# Substitutions in a minibinder against 3-hydroxyanthranilate 3,4-dioxygenase

The target was 3-hydroxyanthranilate 3,4-dioxygenase.

Target sequence: MLPIPLNFNAWLDENMHRLQPPVCNYVFQEGKDTMVMVVGGPNSRTDFHINPTEEWFFQIKGRMLLRMADPGTHQITDQYIEEGGMVLVPANTPHSPNRFADTVGLVIERKRPGQQEALRWYCEQCNAVVHEKWFICNDLNTDLVPIINAYKASDELRTCGQCGHLNPIAYTPKEDSA

Starting binder: MSEFYPELSEEEREEIIEEFKERIEGFSLEELEEQLGLIQSAQKFLSSDPELLEMAENVVKERIKEVKSQ

All structures and outcomes here were predicted rather than measured, and real binding may differ.

## S2F + E7K + L38F + S48T

In the starting binder, Ser2 hydrogen-bonded to target residues including His49 and Glu55, Glu7 grazed target Lys152, Leu38 lay against target Arg18 and Tyr26, and Ser48 bonded to the target's Pro22 backbone. With all four replaced, predicted affinity was higher, and this design became the running best.

Phe38 spread from the second helix across target Trp11, Asn15, Arg18, Leu19, Val23 and Tyr26, while Lys7 reached target Val145, Asn149 and Lys152. Phe2 and Thr48 gave up the serines' hydrogen bonds. Broader aromatic packing may have outweighed that loss, although no substitution was isolated.

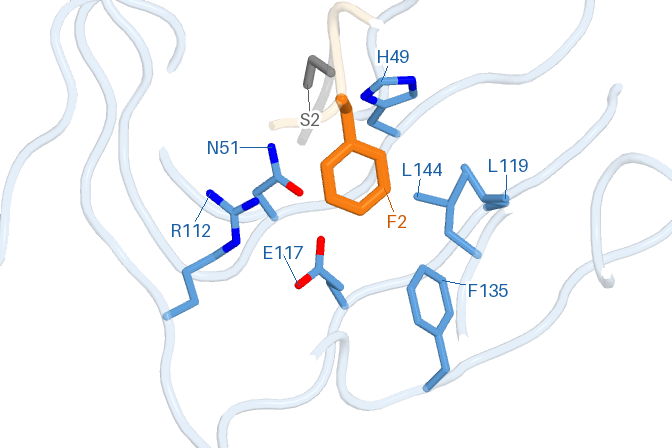
S2F near target His49, Arg112 and Leu119, with the old side chain gray, the new one orange and target residues blue. Only one of the repeated predictions is pictured each time, with dashes for its possible hydrogen bonds; the description keeps to bonds found in a majority of the models.

## M1L

The binder's terminal Met1 bonded through its backbone to target Glu109. Leucine left predicted affinity essentially unchanged and was not kept. It touched target Met35, Met37 and Leu140, but binder Leu46 lost its contact with Leu140, suggesting an even trade.

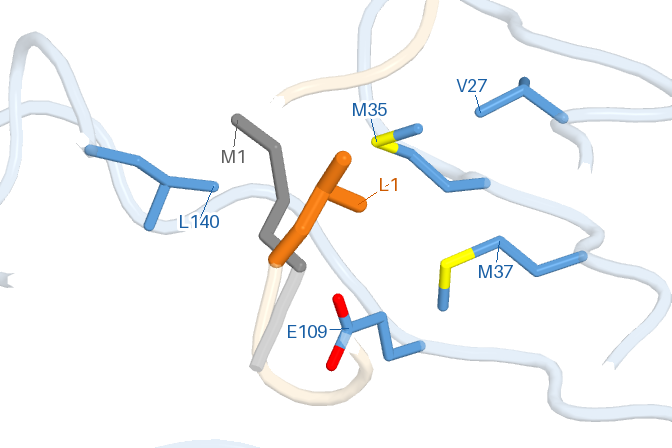
M1L among target Met35, Met37, Glu109 and Leu140.

## L52H

Leu52, in the binder's third helix, rested on target Pro22. Predicted affinity was similar with histidine, so the running best stood. His52 met the same proline, its flat ring apparently an adequate substitute.

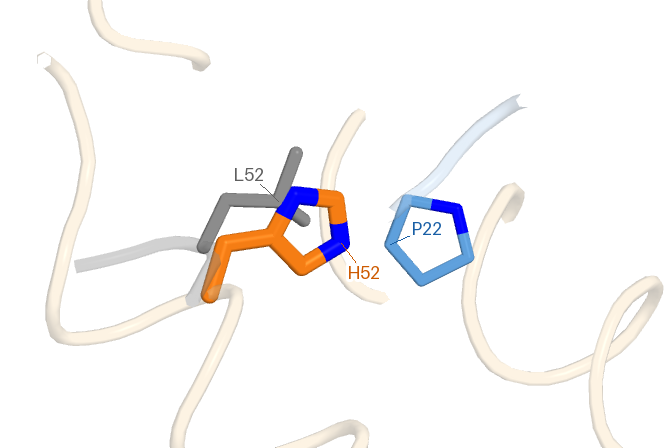
L52H beside target Pro22.

## F4R + F45R

Binder Phe4, in the N-terminal loop, contacted target Asn43, Arg45, Leu144 and Ile148, while Phe45, in the second helix, touched target Val27 and Glu30. The two arginines gave higher predicted affinity and were carried forward.

Arg4 moved to target Val27 and Met35 and formed a salt bridge with Glu30. The binder's new Arg45 hydrogen-bonded to target Tyr26 and the backbone of Val27 and Phe28. This strand seemed to suit long side chains that donate hydrogen bonds, though either substitution could have supplied the gain.

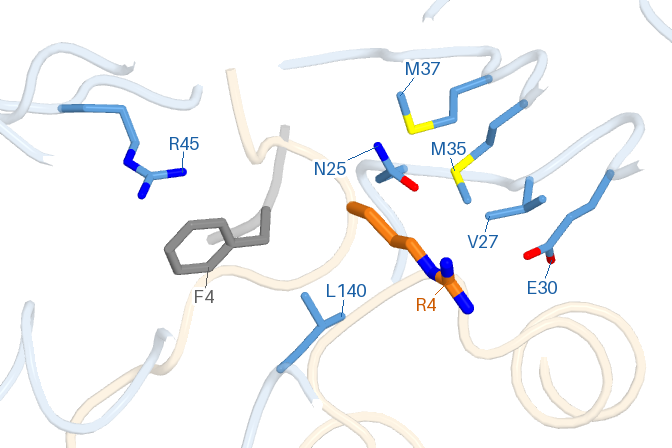
F4R with target Val27, Glu30, Met35 and Arg45.

## E3K

Glu3 in the binder's loop formed a salt bridge with target Arg99 and contacted Asn25 and Pro97. Reversing its charge lowered predicted affinity, and glutamate stayed. Lys3 retained only the Pro97 contact, and binder Arg4 lost its bridge to target Glu30. A positive charge near Arg99 probably unsettled the loop.

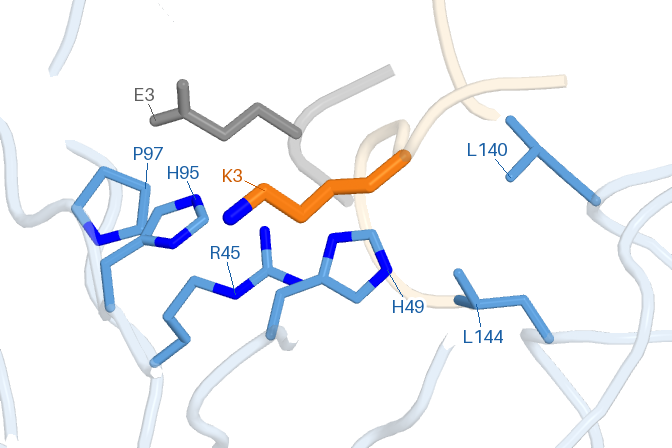
E3K near target His95 and Pro97, with the old binder laid onto the new pose.

## R23M + L53K

Arg23, in the binder's first helix, touched target Gln20 and bonded to the Pro21 backbone; Leu53, in the third, skimmed target Pro22 and Val23. Predicted affinity was far lower, and the pair was discarded. The binder could not be placed reliably, so a lost hydrogen bond and a charge beside nonpolar residues remained only possible causes.

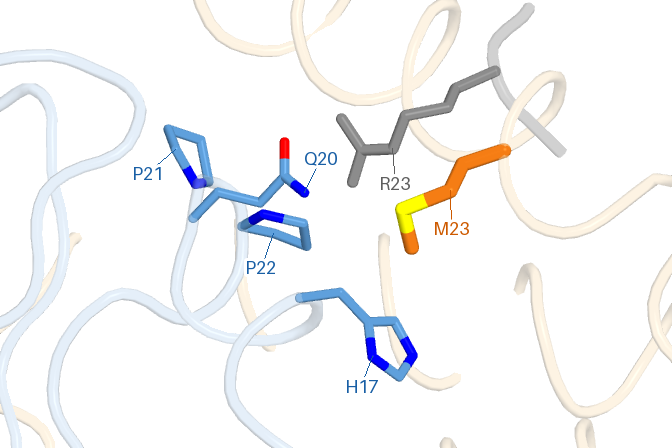
R23M with target Gln20, Pro21 and Pro22.

## F2L

Binder Phe2 touched target Leu144 and made a backbone hydrogen bond to target Arg45. Predicted affinity held level with leucine, leaving the running best unchanged. Leu2 preserved that bond and settled against target Arg45, His49 and Leu119, suggesting that an aromatic ring was dispensable.

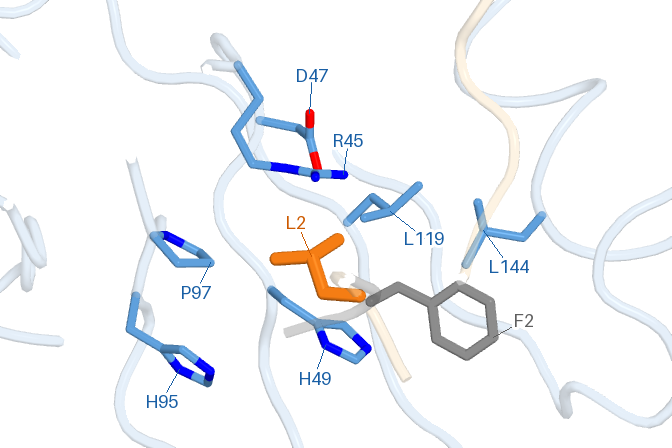
F2L among target Arg45, His49, Leu119 and Leu144.

## I16F + L52V

Binder Ile16 and Leu52 converged from the first and third helices on target Pro22, with Ile16 also touching Pro21. This design had much lower predicted affinity and was set aside. Phe16 touched only Pro21, while Val52 still reached Pro22. Enlarging one side chain and shortening the other may have distorted the fit, but the modest contact changes did not fully explain the drop.

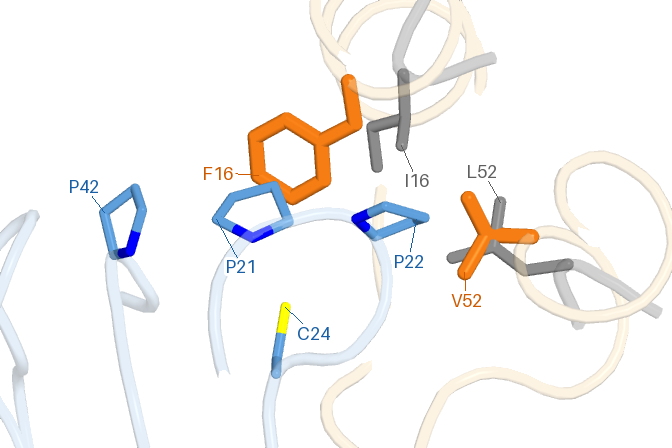
I16F + L52V around target Pro21 and Pro22.

## F2E + F38L

Binder Phe2 lay by target Arg45 and Leu144, and Phe38 covered the target patch around Trp11 and Tyr26. Replacing both made predicted affinity far lower, so both rings stayed. No dependable arrangement of the complex emerged. Burying a charge at position 2 or shrinking position 38 could each have been costly.

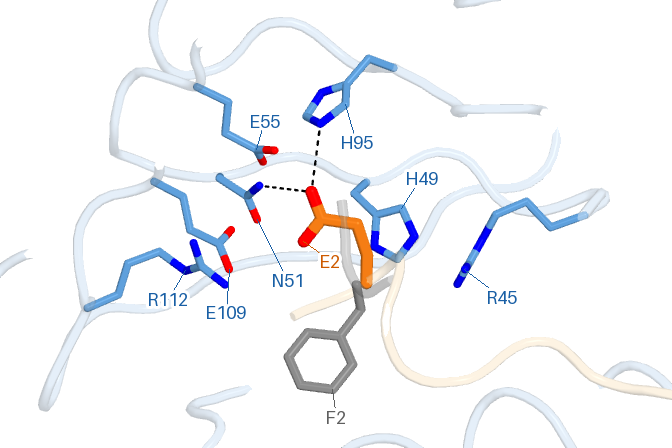
F2E with target Arg45, His49, Glu55 and Glu109.

## Q35W

Gln35, in the binder's second helix, only brushed target Arg18. Predicted affinity was higher with tryptophan, which joined the running best. Trp35 lay against target Arg18 and Pro22, and binder Thr48 and Leu53 gained contacts with target Asn25 and Val23, respectively. The broad indole probably offered arginine and proline a better packing surface than the amide had.

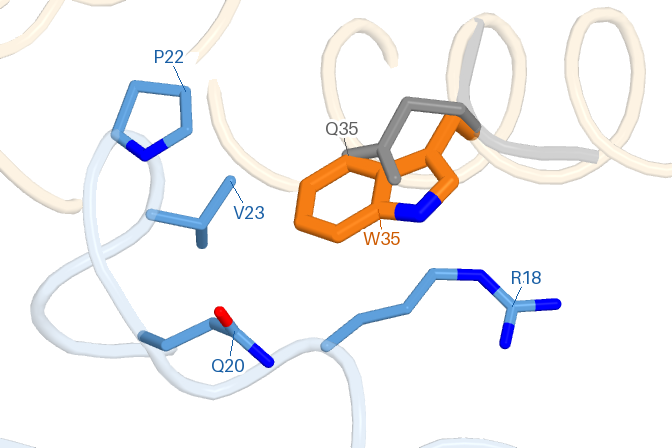
Q35W beside target Arg18, Gln20 and Pro22.

## P6K + S9T

Neither Pro6 nor Ser9 in the binder's loop had a consistent target partner. The substitutions made no appreciable difference to predicted affinity and were not adopted. Lys6 merely grazed target Asn43 and Ser44, and Thr9 stayed unengaged, apparently adding little to the interface.

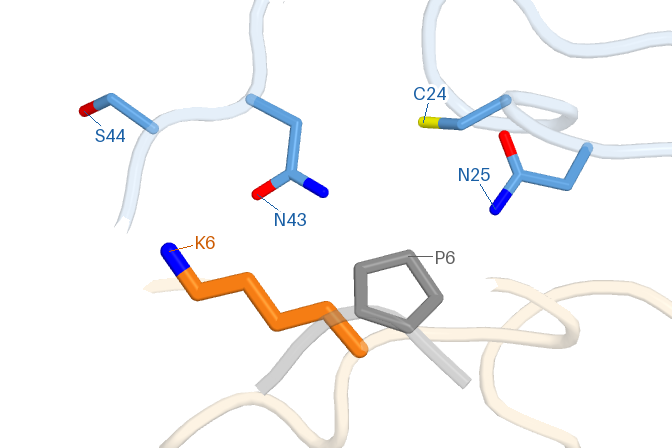
P6K near target Asn43 and Ser44.

## R45Q

Binder Arg45 hydrogen-bonded to target Tyr26 and the backbone of Val27 and Phe28. With glutamine, predicted affinity was lower, so arginine remained. Gln45 kept the packing and the Val27 bond but lost the bonds to Tyr26 and Phe28. The shorter amide probably could not span the strand as fully.

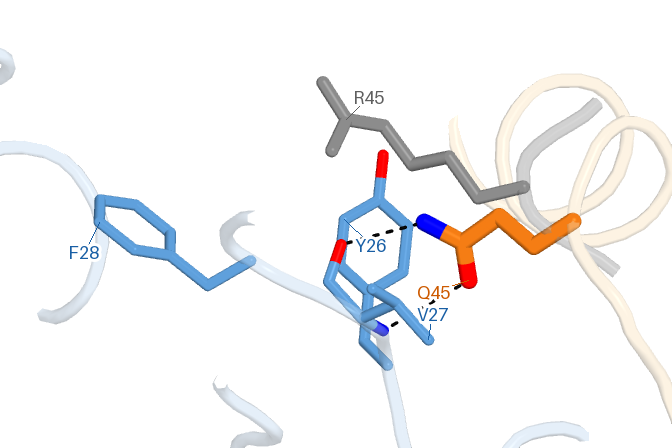
R45Q along target Tyr26, Val27 and Phe28.

## F20I

Phe20, in the binder's first helix, sat against target Pro22. Isoleucine brought a much lower predicted affinity and was dropped. Ile20 still touched the proline, but binder Ile16 and Trp35 no longer did. The phenyl ring may therefore have organized the surrounding surface in a way that a β-branched side chain could not.

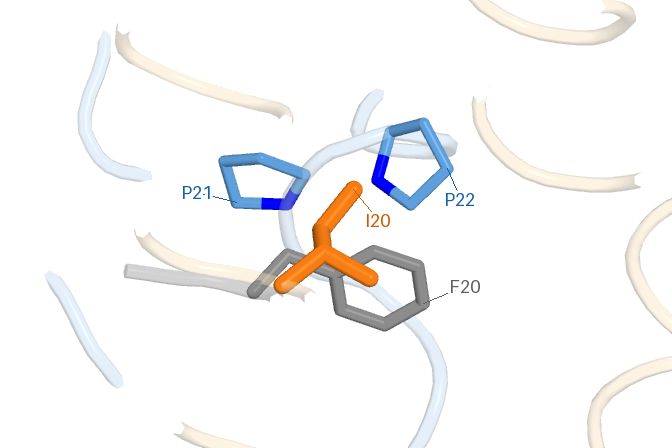
F20I beside target Pro21 and Pro22.

## M1L + R45H

Binder Met1 bonded to target Glu109, and binder Arg45 to the target strand from Tyr26 to Phe28. Predicted affinity came out lower, and neither substitution was kept. Leu1 added contacts with target Met35, Met37 and Leu140, whereas His45 only touched target Val27. The lost strand hydrogen bonds were the likelier cause, since M1L alone had been neutral in an earlier design.

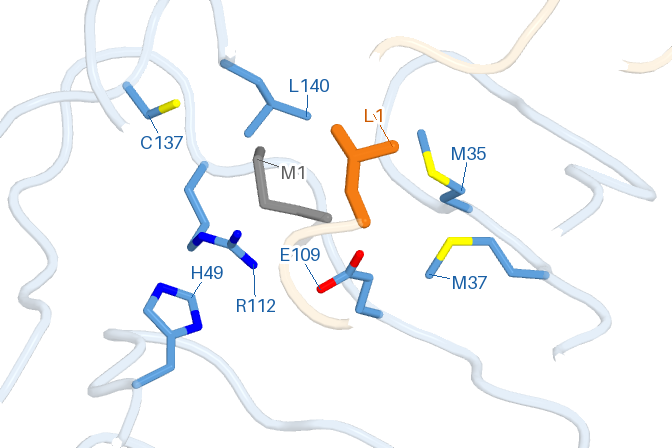
M1L with target Met35, Met37, Glu109 and Leu140.

## Y5L + W35D

Tyr5 in the binder's loop leaned on target Leu140, and binder Trp35 on target Arg18 and Pro22. The pair lowered predicted affinity, leaving the running best in place. Leu5 shifted to target Asn43, while Asp35 formed a salt bridge with Arg18. That bridge apparently did not repay the lost aromatic packing, though the two effects were not separated.

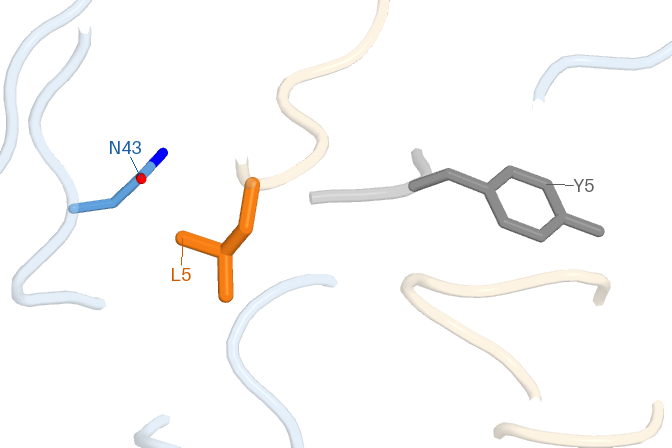
Y5L near target Asn43, with the old binder laid onto the new pose.

## L8E + S9T

Binder loop residues Leu8 and Ser9 made no lasting contact with the target. Predicted affinity was higher after their replacement, and this design became the running best.

Thr9 met target Lys152, Glu8 lay loosely near it, and binder Tyr5 gained hydrogen bonds to target Arg45 and Arg112. An acid near the lysine may have helped reposition the loop. S9T had brought no gain alongside P6K, which hinted at a role for Glu8, alone or with Thr9.

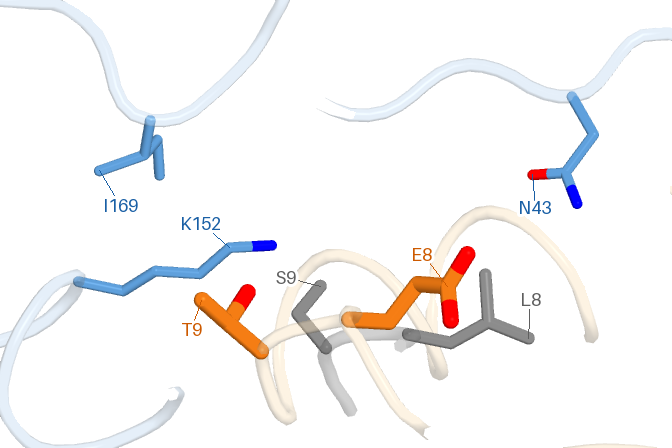
L8E + S9T near target Asn43, Lys152 and Ile169.

## F2I

Binder Phe2 now nestled among target Arg45, Asp47, Phe48, His49, Pro97 and Leu119. Isoleucine gave comparable predicted affinity and was not taken forward. It kept all those partners except Phe48, again suggesting that the pocket accepted several hydrophobic shapes.

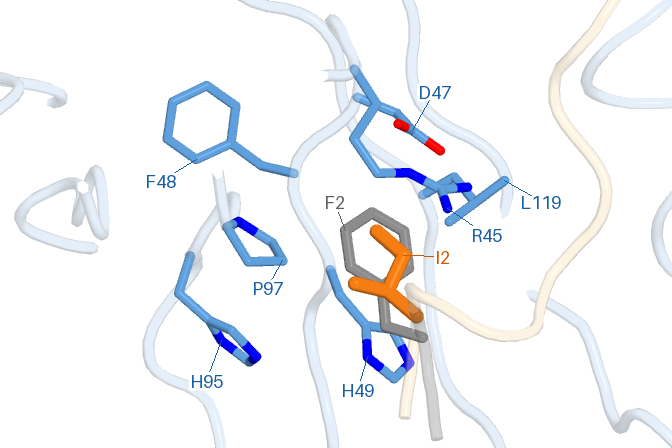
F2I among target Arg45, Phe48, His49, Pro97 and Leu119.

## P6R + R23L

Binder Pro6 touched target Leu140 and Val145, while binder Arg23 hydrogen-bonded to target Gln20 and the Pro21 backbone. Lower predicted affinity ruled this design out. Arg6 moved to target Cys24, and Leu23 lost both bonds. Either a more flexible loop or the missing polar contacts could have been responsible.

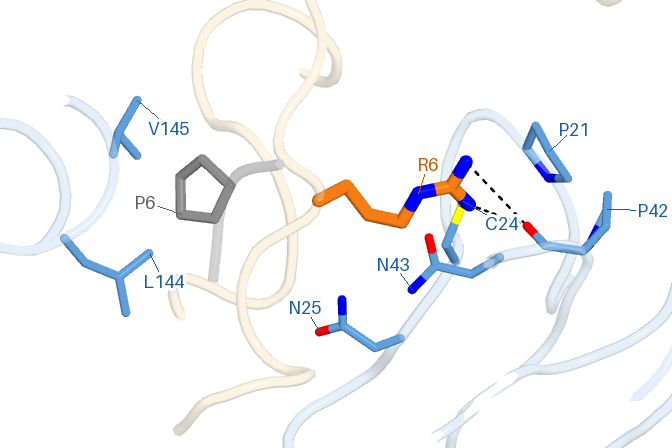
P6R with target Cys24, Asn43 and Val145.

## The final design and what the predictions favored

The best design combined S2F + F4R + E7K + L8E + S9T + Q35W + L38F + F45R + S48T. Its predicted affinity was far higher than the starting binder's, and its interface was modelled with confidence.

Final binder: MFERYPKETEEEREEIIEEFKERIEGFSLEELEEWLGFIQSAQKRLSTDPELLEMAENVVKERIKEVKSQ

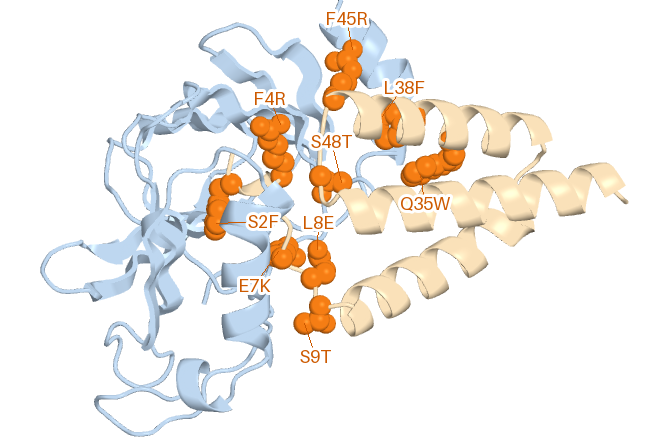
The final complex, with the target pale blue, the binder pale orange and side chains that differ from the start as orange spheres.

On the binder's second helix, the predictions favored aromatic residues at positions 35 and 38, covering the target surface around Arg18, and arginine at 45, bonding along the target strand from Tyr26 to Phe28. Target Pro22 was best accommodated by binder Ile16, Phe20 and leucine or histidine at 52, with Arg23 bonding to the neighboring target backbone.

In the binder's loop, they favored a hydrophobic residue at position 2 and glutamate at 3, facing target Arg99. Arg4, Lys7, Glu8 and Thr9 belonged to favorable combinations, but their individual worth was unresolved.

The clearest substitutions to avoid were charge reversal at binder position 3, isoleucine at 20 and shorter polar residues at 45. Predicted affinity was also lower in every pair that removed binder Ile16, Arg23, Trp35 or Phe38.